The target is a DUF5753 domain-containing protein from Actinomycetes.

Target sequence: MQKYSESEQTKVPLYTEWGPREKNGLRQIQESYIPLYERTRHFRKYLPGVIPGFLQTPSYATSLLTCITEFRGIPDDVESAVEARMERSRLIQQGERSFEMVIEEATLRYCVGTSEIMAEQLKHMLTMMPLPHLSLGIIPSTAPRSIWPIEGFTIYDDSLVQVELLTAEITVQAPTEVATYTKAFGRLQKLAVYGPRARALITSAIEALD

Starting minibinder sequence: SIEEIAEKIAKILEEKGYKVLMVKPPELPEDDKDYIKVGAYTKDGEPKIVFHVYEDELKIFIIQ

Folding the sequences together gives this model.
């Protein structure tokens, strides 16, 4: 008679340090996500600090990745990494996939690059928001909070969550832990505004750059 | 109904040769209106026109 059984409910999260992955620059990291993205049909992404990669312009992505390579002290392959990020995003969005994204109003105000780069980024989001496969919710800074930014995360279908930390990526697969992230995303979505009210927040952020 | 209007728009777009995707957005806050997105894409998958179908209005977005 077994005294215990191992189950997927108790899986330990996978902790993967950035250092070894970043040694040769950022392009390979961009490409490393392609197999996971290809098998995923429904993305739910909460990002309180940066514009989601699926919505990034090349100039915004360039500014962001340049900051990362300089901070990390790793090879500057930014041009190549941006190309990989944009191509990955384009290819994945051509299929029958859905992308639910939630950001904070403050995310619209963190100026990455020049004011011109940021304005271009925000205007691009206005162009992308109407698309059927994309859903962008923006949590107003005045929203009453029962949940708040702890970390950004991506939920892949109902089976896997990835969390980016400063020094590592956490992969969560235990069904009970994945369900906790799903519950958190639902709570964050209820605080967000969509459509015209979300566009108004973006327009306000563009005007603030003047 | 917004569903009936969206289905009629989808039919017209299909007759014009577009590939069409029709999506109801996820649950919205109580004070936001329900709507349906109807997107018209080229055969190569490039979006060209998107309609947001509300009970009392139709919003049209031309994608460049």

All structures and effects on binding described here come from computation, and should be read as plausible estimates rather than measurements.

Under K37I, V50I and F61S, the first step, predicted binding is worse, and the starting design remains the parent sequence. Binder K37 hydrogen-bonds to the target backbone at M129, L131 and L134, while V50 and F61 rest against target P130. Isoleucine cannot supply those bonds and serine lacks the ring's surface, but the variant has no reliable pose from which to apportion the loss.

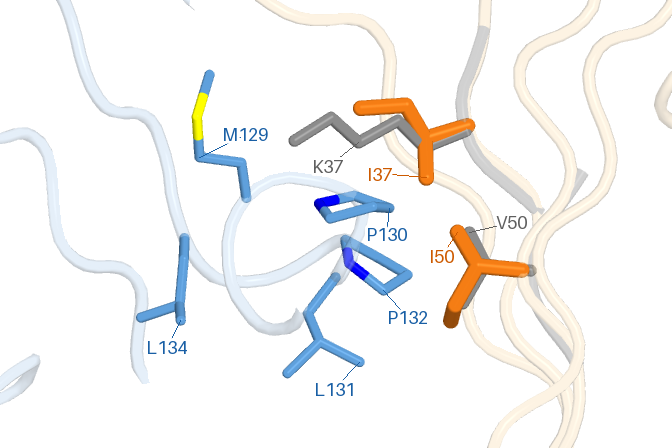
K37I and V50I are overlaid on the earlier pose near target M129 to P132 and L134, with old side chains gray, new ones orange and target residues blue. Dashes in these pictures mark polar contacts in a single prediction; some don't hold up in repeat predictions, and the text doesn't count them.

With P29T, the binder is predicted to outperform the parent sequence, and the substitution is retained. This loop position gives up its contact with target Y194, while binder E27 moves against that ring and hydrogen-bonds to target S135. Salt bridges from binder D31 and D32 to target R197 disappear. Removing proline may free the loop to settle differently, though the contacts show no obvious net gain.

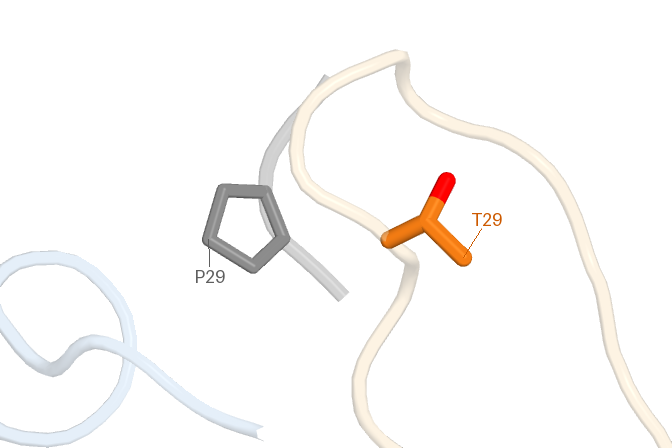
P29T is shown with the old binder overlaid on the new pose and no target residue near enough to draw.

The combination L21A, E27D and F61M is expected to come out far behind the parent sequence. It shortens the binder side chains that meet target P132 (L21) and S135 and Y194 (E27), and removes the ring lying on P130 (F61). No dependable pose emerges, and any of the three could be responsible.

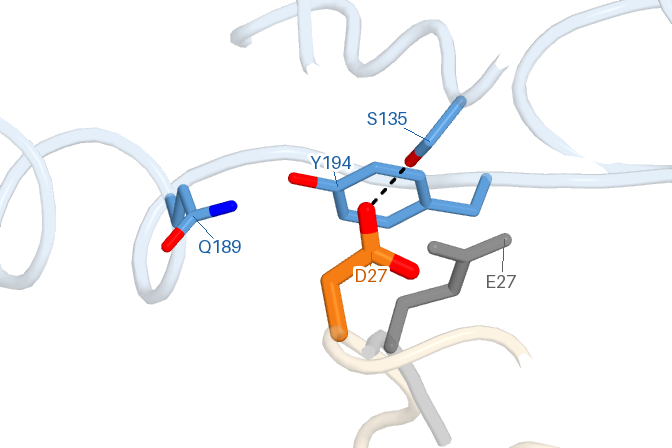
E27D is shown with target S135, Q189 and Y194.

After K59E, predicted affinity is higher, and the variant becomes the parent sequence. The lysine, on the binder's fourth strand, only grazes target P196 and in the starting design lies near the like-charged R199. Glutamate forms a salt bridge with that arginine, which probably explains the gain. Binder D32 also recovers its bridge to target R197, while E27 loses its contacts.

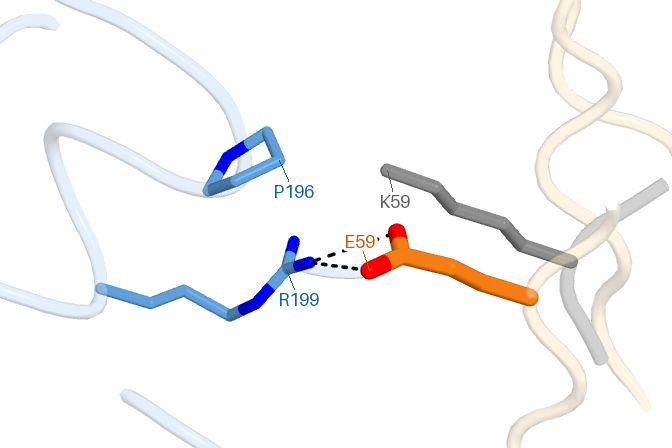
K59E is shown with target P196 and R199.

In the D31E mutant, modelled binding is diminished. The longer loop side chain turns a marginal contact with target R197 into a salt bridge, and binder L21 and Y41 gain contacts with target H133. These additions do not explain the decline, and D31 stays: an extra salt bridge does not guarantee a better design.

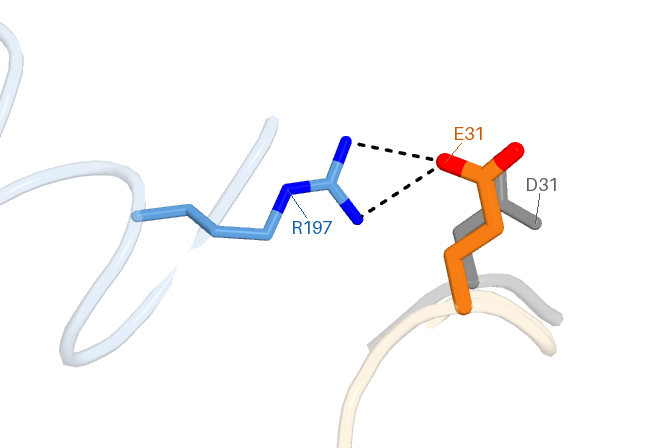
D31E is shown with target R197.

The H52R substitution severely compromises predicted affinity and is discarded. Binder H52, on the third strand, lies against target P130 and hydrogen-bonds to its backbone. With arginine, the binder cannot be placed with confidence, suggesting that the site depends on histidine's compact shape and bonding geometry. A positive charge near target R199 may add to the cost.

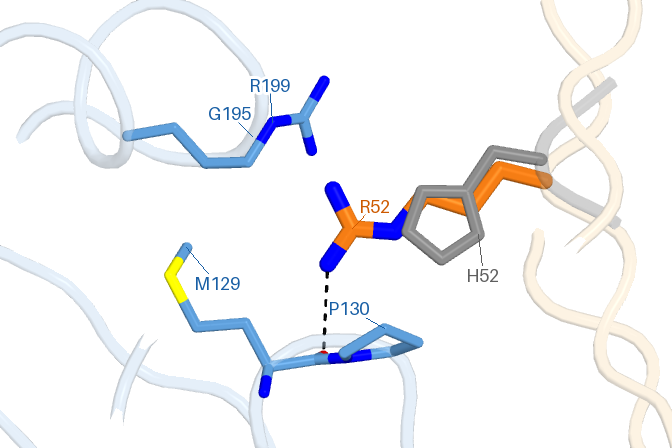
H52R is shown with target M129, P130, G195 and R199.

Under D31Q, K37F and I63L, binding is computed to be worse, so the parent sequence stands. Binder F37 touches target L131 and P132 but cannot make the lysine's backbone hydrogen bonds. Q31 finds no lasting partner, and L63 settles against target T127. The pose shifts, with binder L21 and V50 leaving target P132 and D32 leaving R197, so the cost cannot be assigned to one substitution.

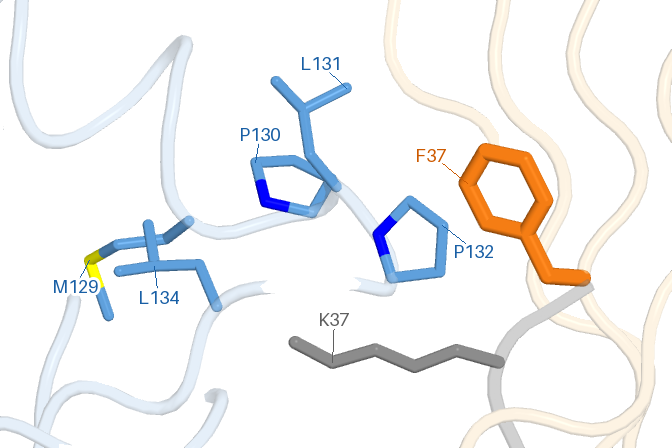
K37F is shown with target M129, P130, L131, P132 and L134.

With Y54N, the binder is predicted to underperform the parent sequence. The tyrosine, on the third strand, covers target P196, whereas the small, polar asparagine makes no stable contact. Aromatic rings pair well with proline, and losing this pairing seems to outweigh a renewed contact between binder E27 and target Y194.

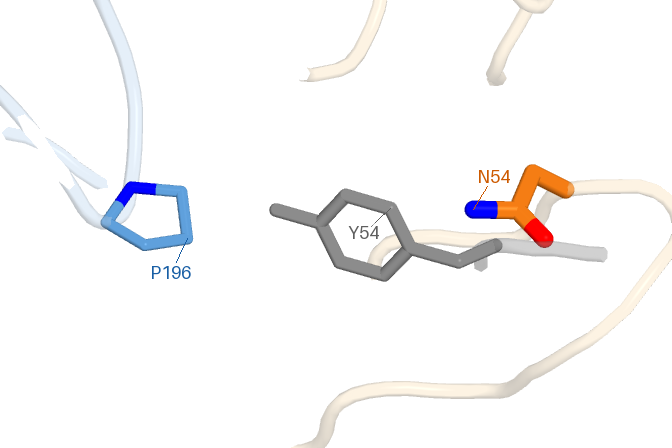
Y54N is shown with target P196.

A variant carrying P26L, D32E and F61Y should, by prediction, fall behind the parent sequence. Binder L26 loses the proline's faint contacts with target E100 and S135, and E32 trades the salt bridge to R197 for a hydrogen bond to the Y194 backbone. Y61 stays on target P130 but leaves R199. Either loss at the arginines could matter, and none of the three substitutions is kept.

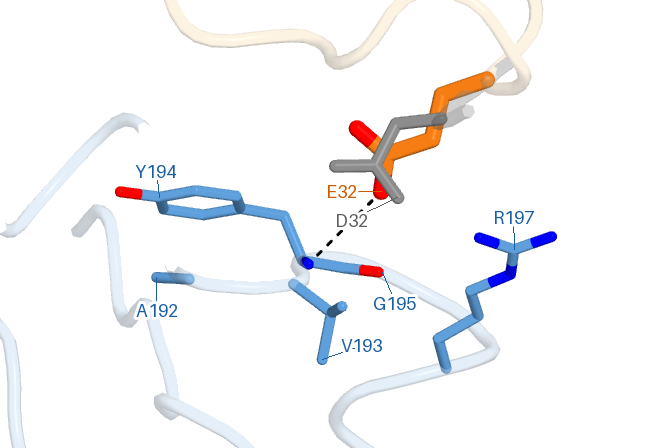
D32E is shown with target A192, V193, Y194, G195 and R197.

After V23Y, D31V and H52L, predicted affinity is far lower, and no credible pose remains. Tyrosine adds bulk where binder V23 meets target P132, valine removes a negative charge near R197, and leucine cannot make histidine's hydrogen bond to the P130 backbone. The result agrees with a need for H52, without isolating it.

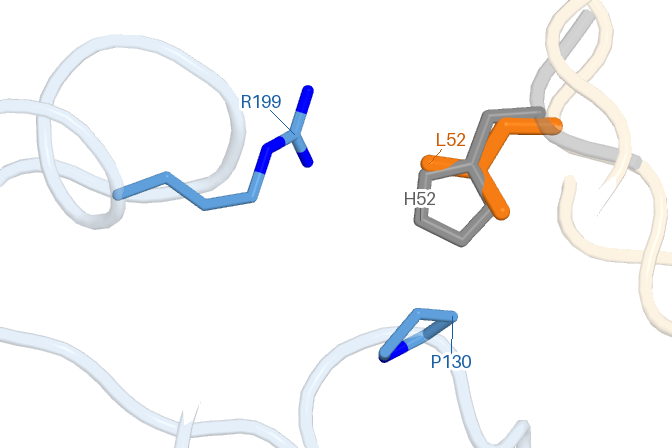
H52L is shown with target P130 and R199.

In the K37E mutant, computed binding is greatly diminished, and the binder again lacks a trustworthy pose. The lysine, on the second strand, donates hydrogen bonds to the target backbone at M129, L131 and L134. Glutamate would face those carbonyl oxygens with a negative charge and nothing to donate, a likely reason for the loss.

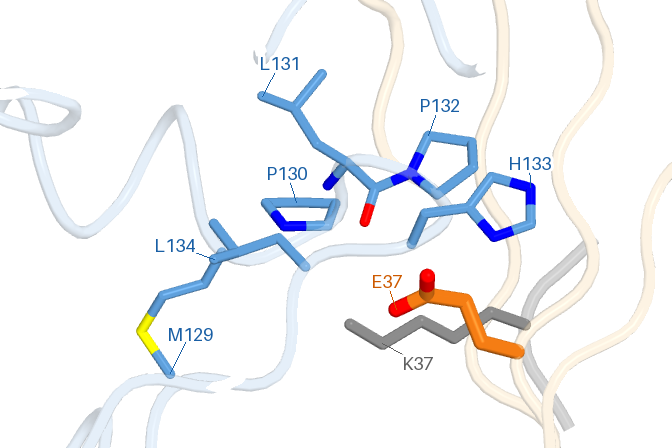
K37E is shown with target M129 to L134.

The Y41W substitution boosts predicted affinity and is carried forward. On the binder's second strand, tyrosine contacts only target P132. Tryptophan spreads across Q94, G95, L131, P132 and H133 and hydrogen-bonds to the Q93 backbone, its larger ring spanning two segments of the target. This apparently more than compensates for binder K37 losing its bonds to target M129 and L131 and its contact with P130.

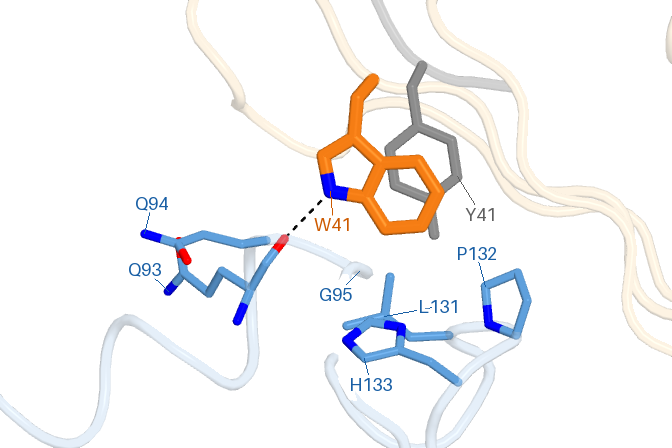
Y41W is shown with target Q93, Q94, G95, L131, P132 and H133.

Under L28Y, K33R and Y35V, predicted binding is better, and all three enter the parent sequence. None of these loop residues engages the target firmly: Y28 sits more loosely on target Q189 and Y194 than leucine does, R33 only brushes P196, and V35 has no steady partner. The benefit may be indirect, since binder T29 now meets target Y194, and D31 lies against V193 and hydrogen-bonds to the Y194 backbone. Binder K37 meanwhile loses its remaining backbone bond, to target L134.

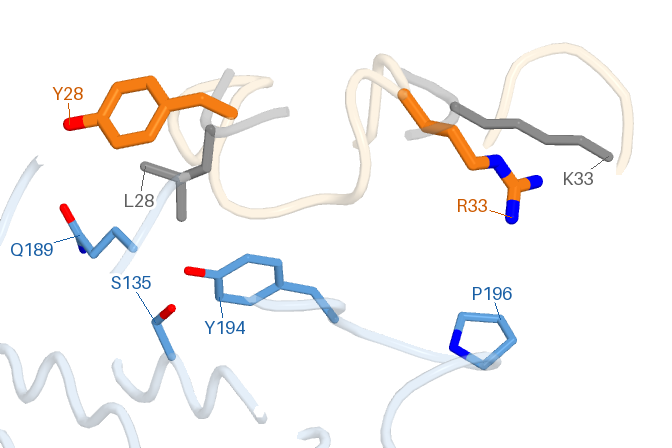
L28Y and K33R are shown with target S135, Q189, Y194 and P196.

With V23I, K37P and W41Y, the binder is predicted to underperform the parent sequence by a wide margin. Binder I23 adds a contact with target H133 and P37 still meets P132, but Y41 loses the bond to Q93 and scarcely reaches L131 to H133. Binder D31 also lets go of target V193 and Y194. Giving up the tryptophan probably contributes, and proline, lacking a backbone NH, may disturb the second strand.

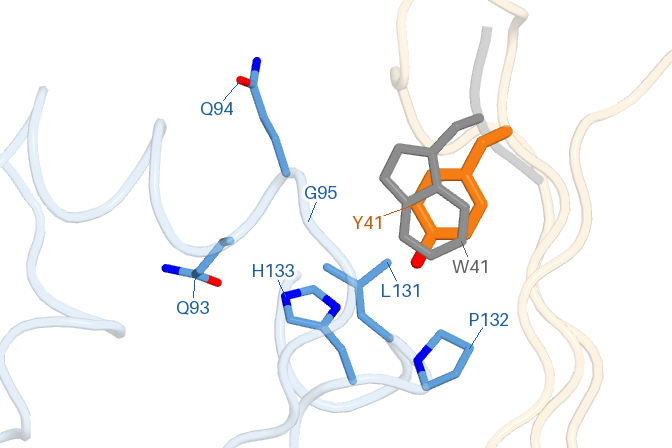
W41Y is shown with target Q93, Q94, G95, L131, P132 and H133.

Introduced alone, F61Y is expected to come out behind the parent sequence. The fourth-strand ring stays on target P130, but a hydrogen bond to R199 replaces its nonpolar contact with that residue. The site appears to prefer the plain phenyl ring, perhaps because the new bond does not repay the cost of removing water from the hydroxyl.

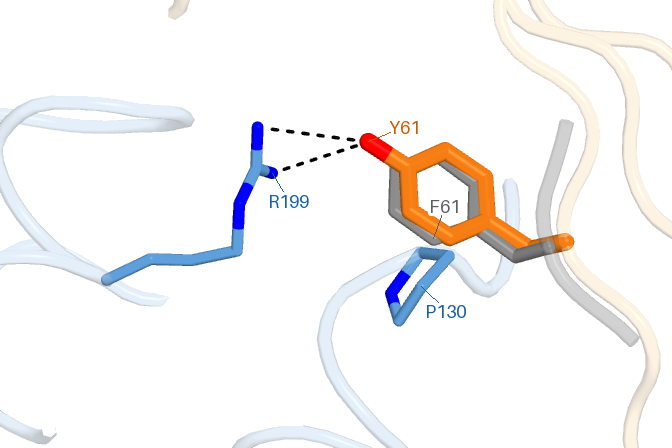
F61Y is shown with target P130 and R199.

After G45E, E59F and F61L, modelled affinity is much lower. Binder E45 brings a negative charge close to target E96. F59 lies against target P130 and R199 but forfeits the salt bridge, and L61 keeps P130 while losing R199. Charge matching thus deteriorates at two sites, a plausible though unseparated cause, and the parent sequence is unchanged.

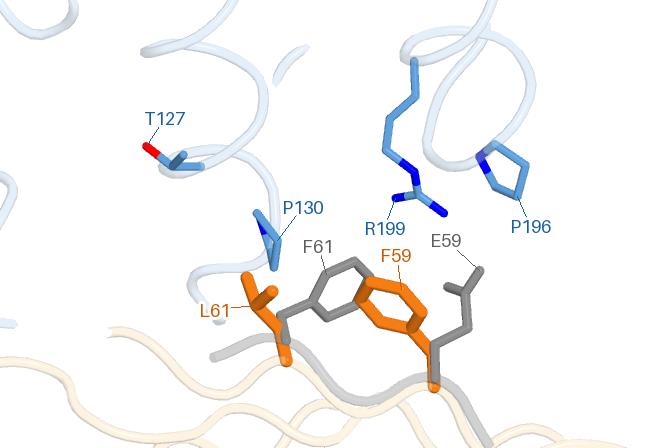
F61L and E59F are shown with target T127, P130, P196 and R199.

In the L21I, Y28W and E59N mutant, predicted binding is diminished. Binder I21, on the first strand, keeps target G95 but loses P132 and H133. The neutral N59 gives up the salt bridge to target R199, which F61 also leaves. New contacts from binder W28 to target Q189 and K190, and from W41 to Q94 and G95, seem insufficient to compensate.

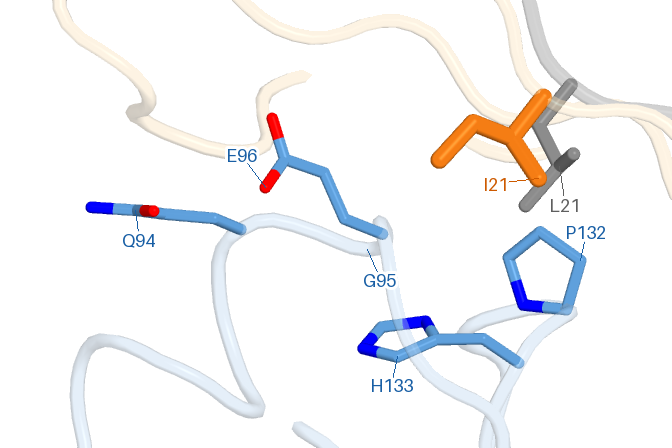
L21I is shown with target Q94, G95, E96, P132 and H133.

The E27K, V50A and Q64G substitutions together boost predicted affinity and are retained. Binder positions 27 and 64 have no persistent target contact before or after. On the third strand, A50 keeps target P130 but gives up L131 and P132, while binder W41 gains G95. A smaller residue might let the sheet sit closer, but the contacts do not establish why the design improves.

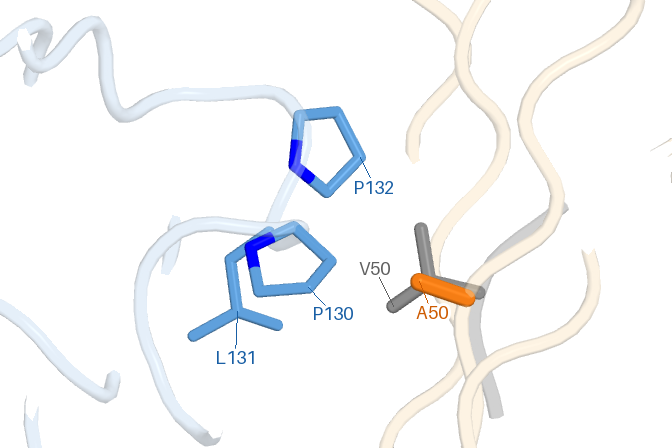
V50A is shown with target P130, L131 and P132.

This variant is the best design overall, with a confidently modelled interface and predicted binding far better than at the start. It carries E27K, L28Y, P29T, K33R, Y35V, Y41W, V50A, K59E and Q64G.

Final sequence: SIEEIAEKIAKILEEKGYKVLMVKPPKYTEDDRDVIKVGAWTKDGEPKIAFHVYEDELEIFIIG

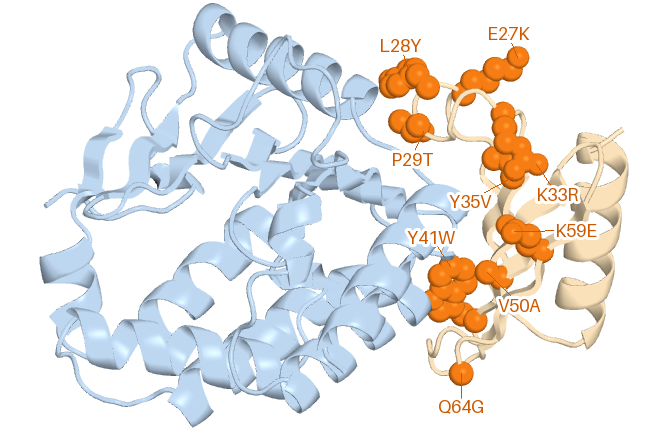
The final complex is shown with the target pale blue, the binder pale orange and side chains that differ from the start as orange spheres.

The predictions favor a binder that covers the target's P130 to H133 loop with nonpolar side chains, here L21, V23, P47, A50 and F61, and adds hydrogen bonds to exposed backbone. Binder position 41 suits a tryptophan that reaches target Q93 to G95, and position 52 a histidine bonded to target P130. Position 61 does best as phenylalanine, whereas position 50 can be small. Lysine remains preferred at binder position 37, although its backbone bonds are absent from the final model, and removing the ring at 54 is unfavorable.

Around this core, the predictions favor complementary charges: binder E59 with target R199, D31 with R197, and K19 with E96. They argue against an acid at binder position 37, replacing H52, lengthening D31, adding a hydroxyl to F61, and placing like charges beside target R199 or, less certainly, E96.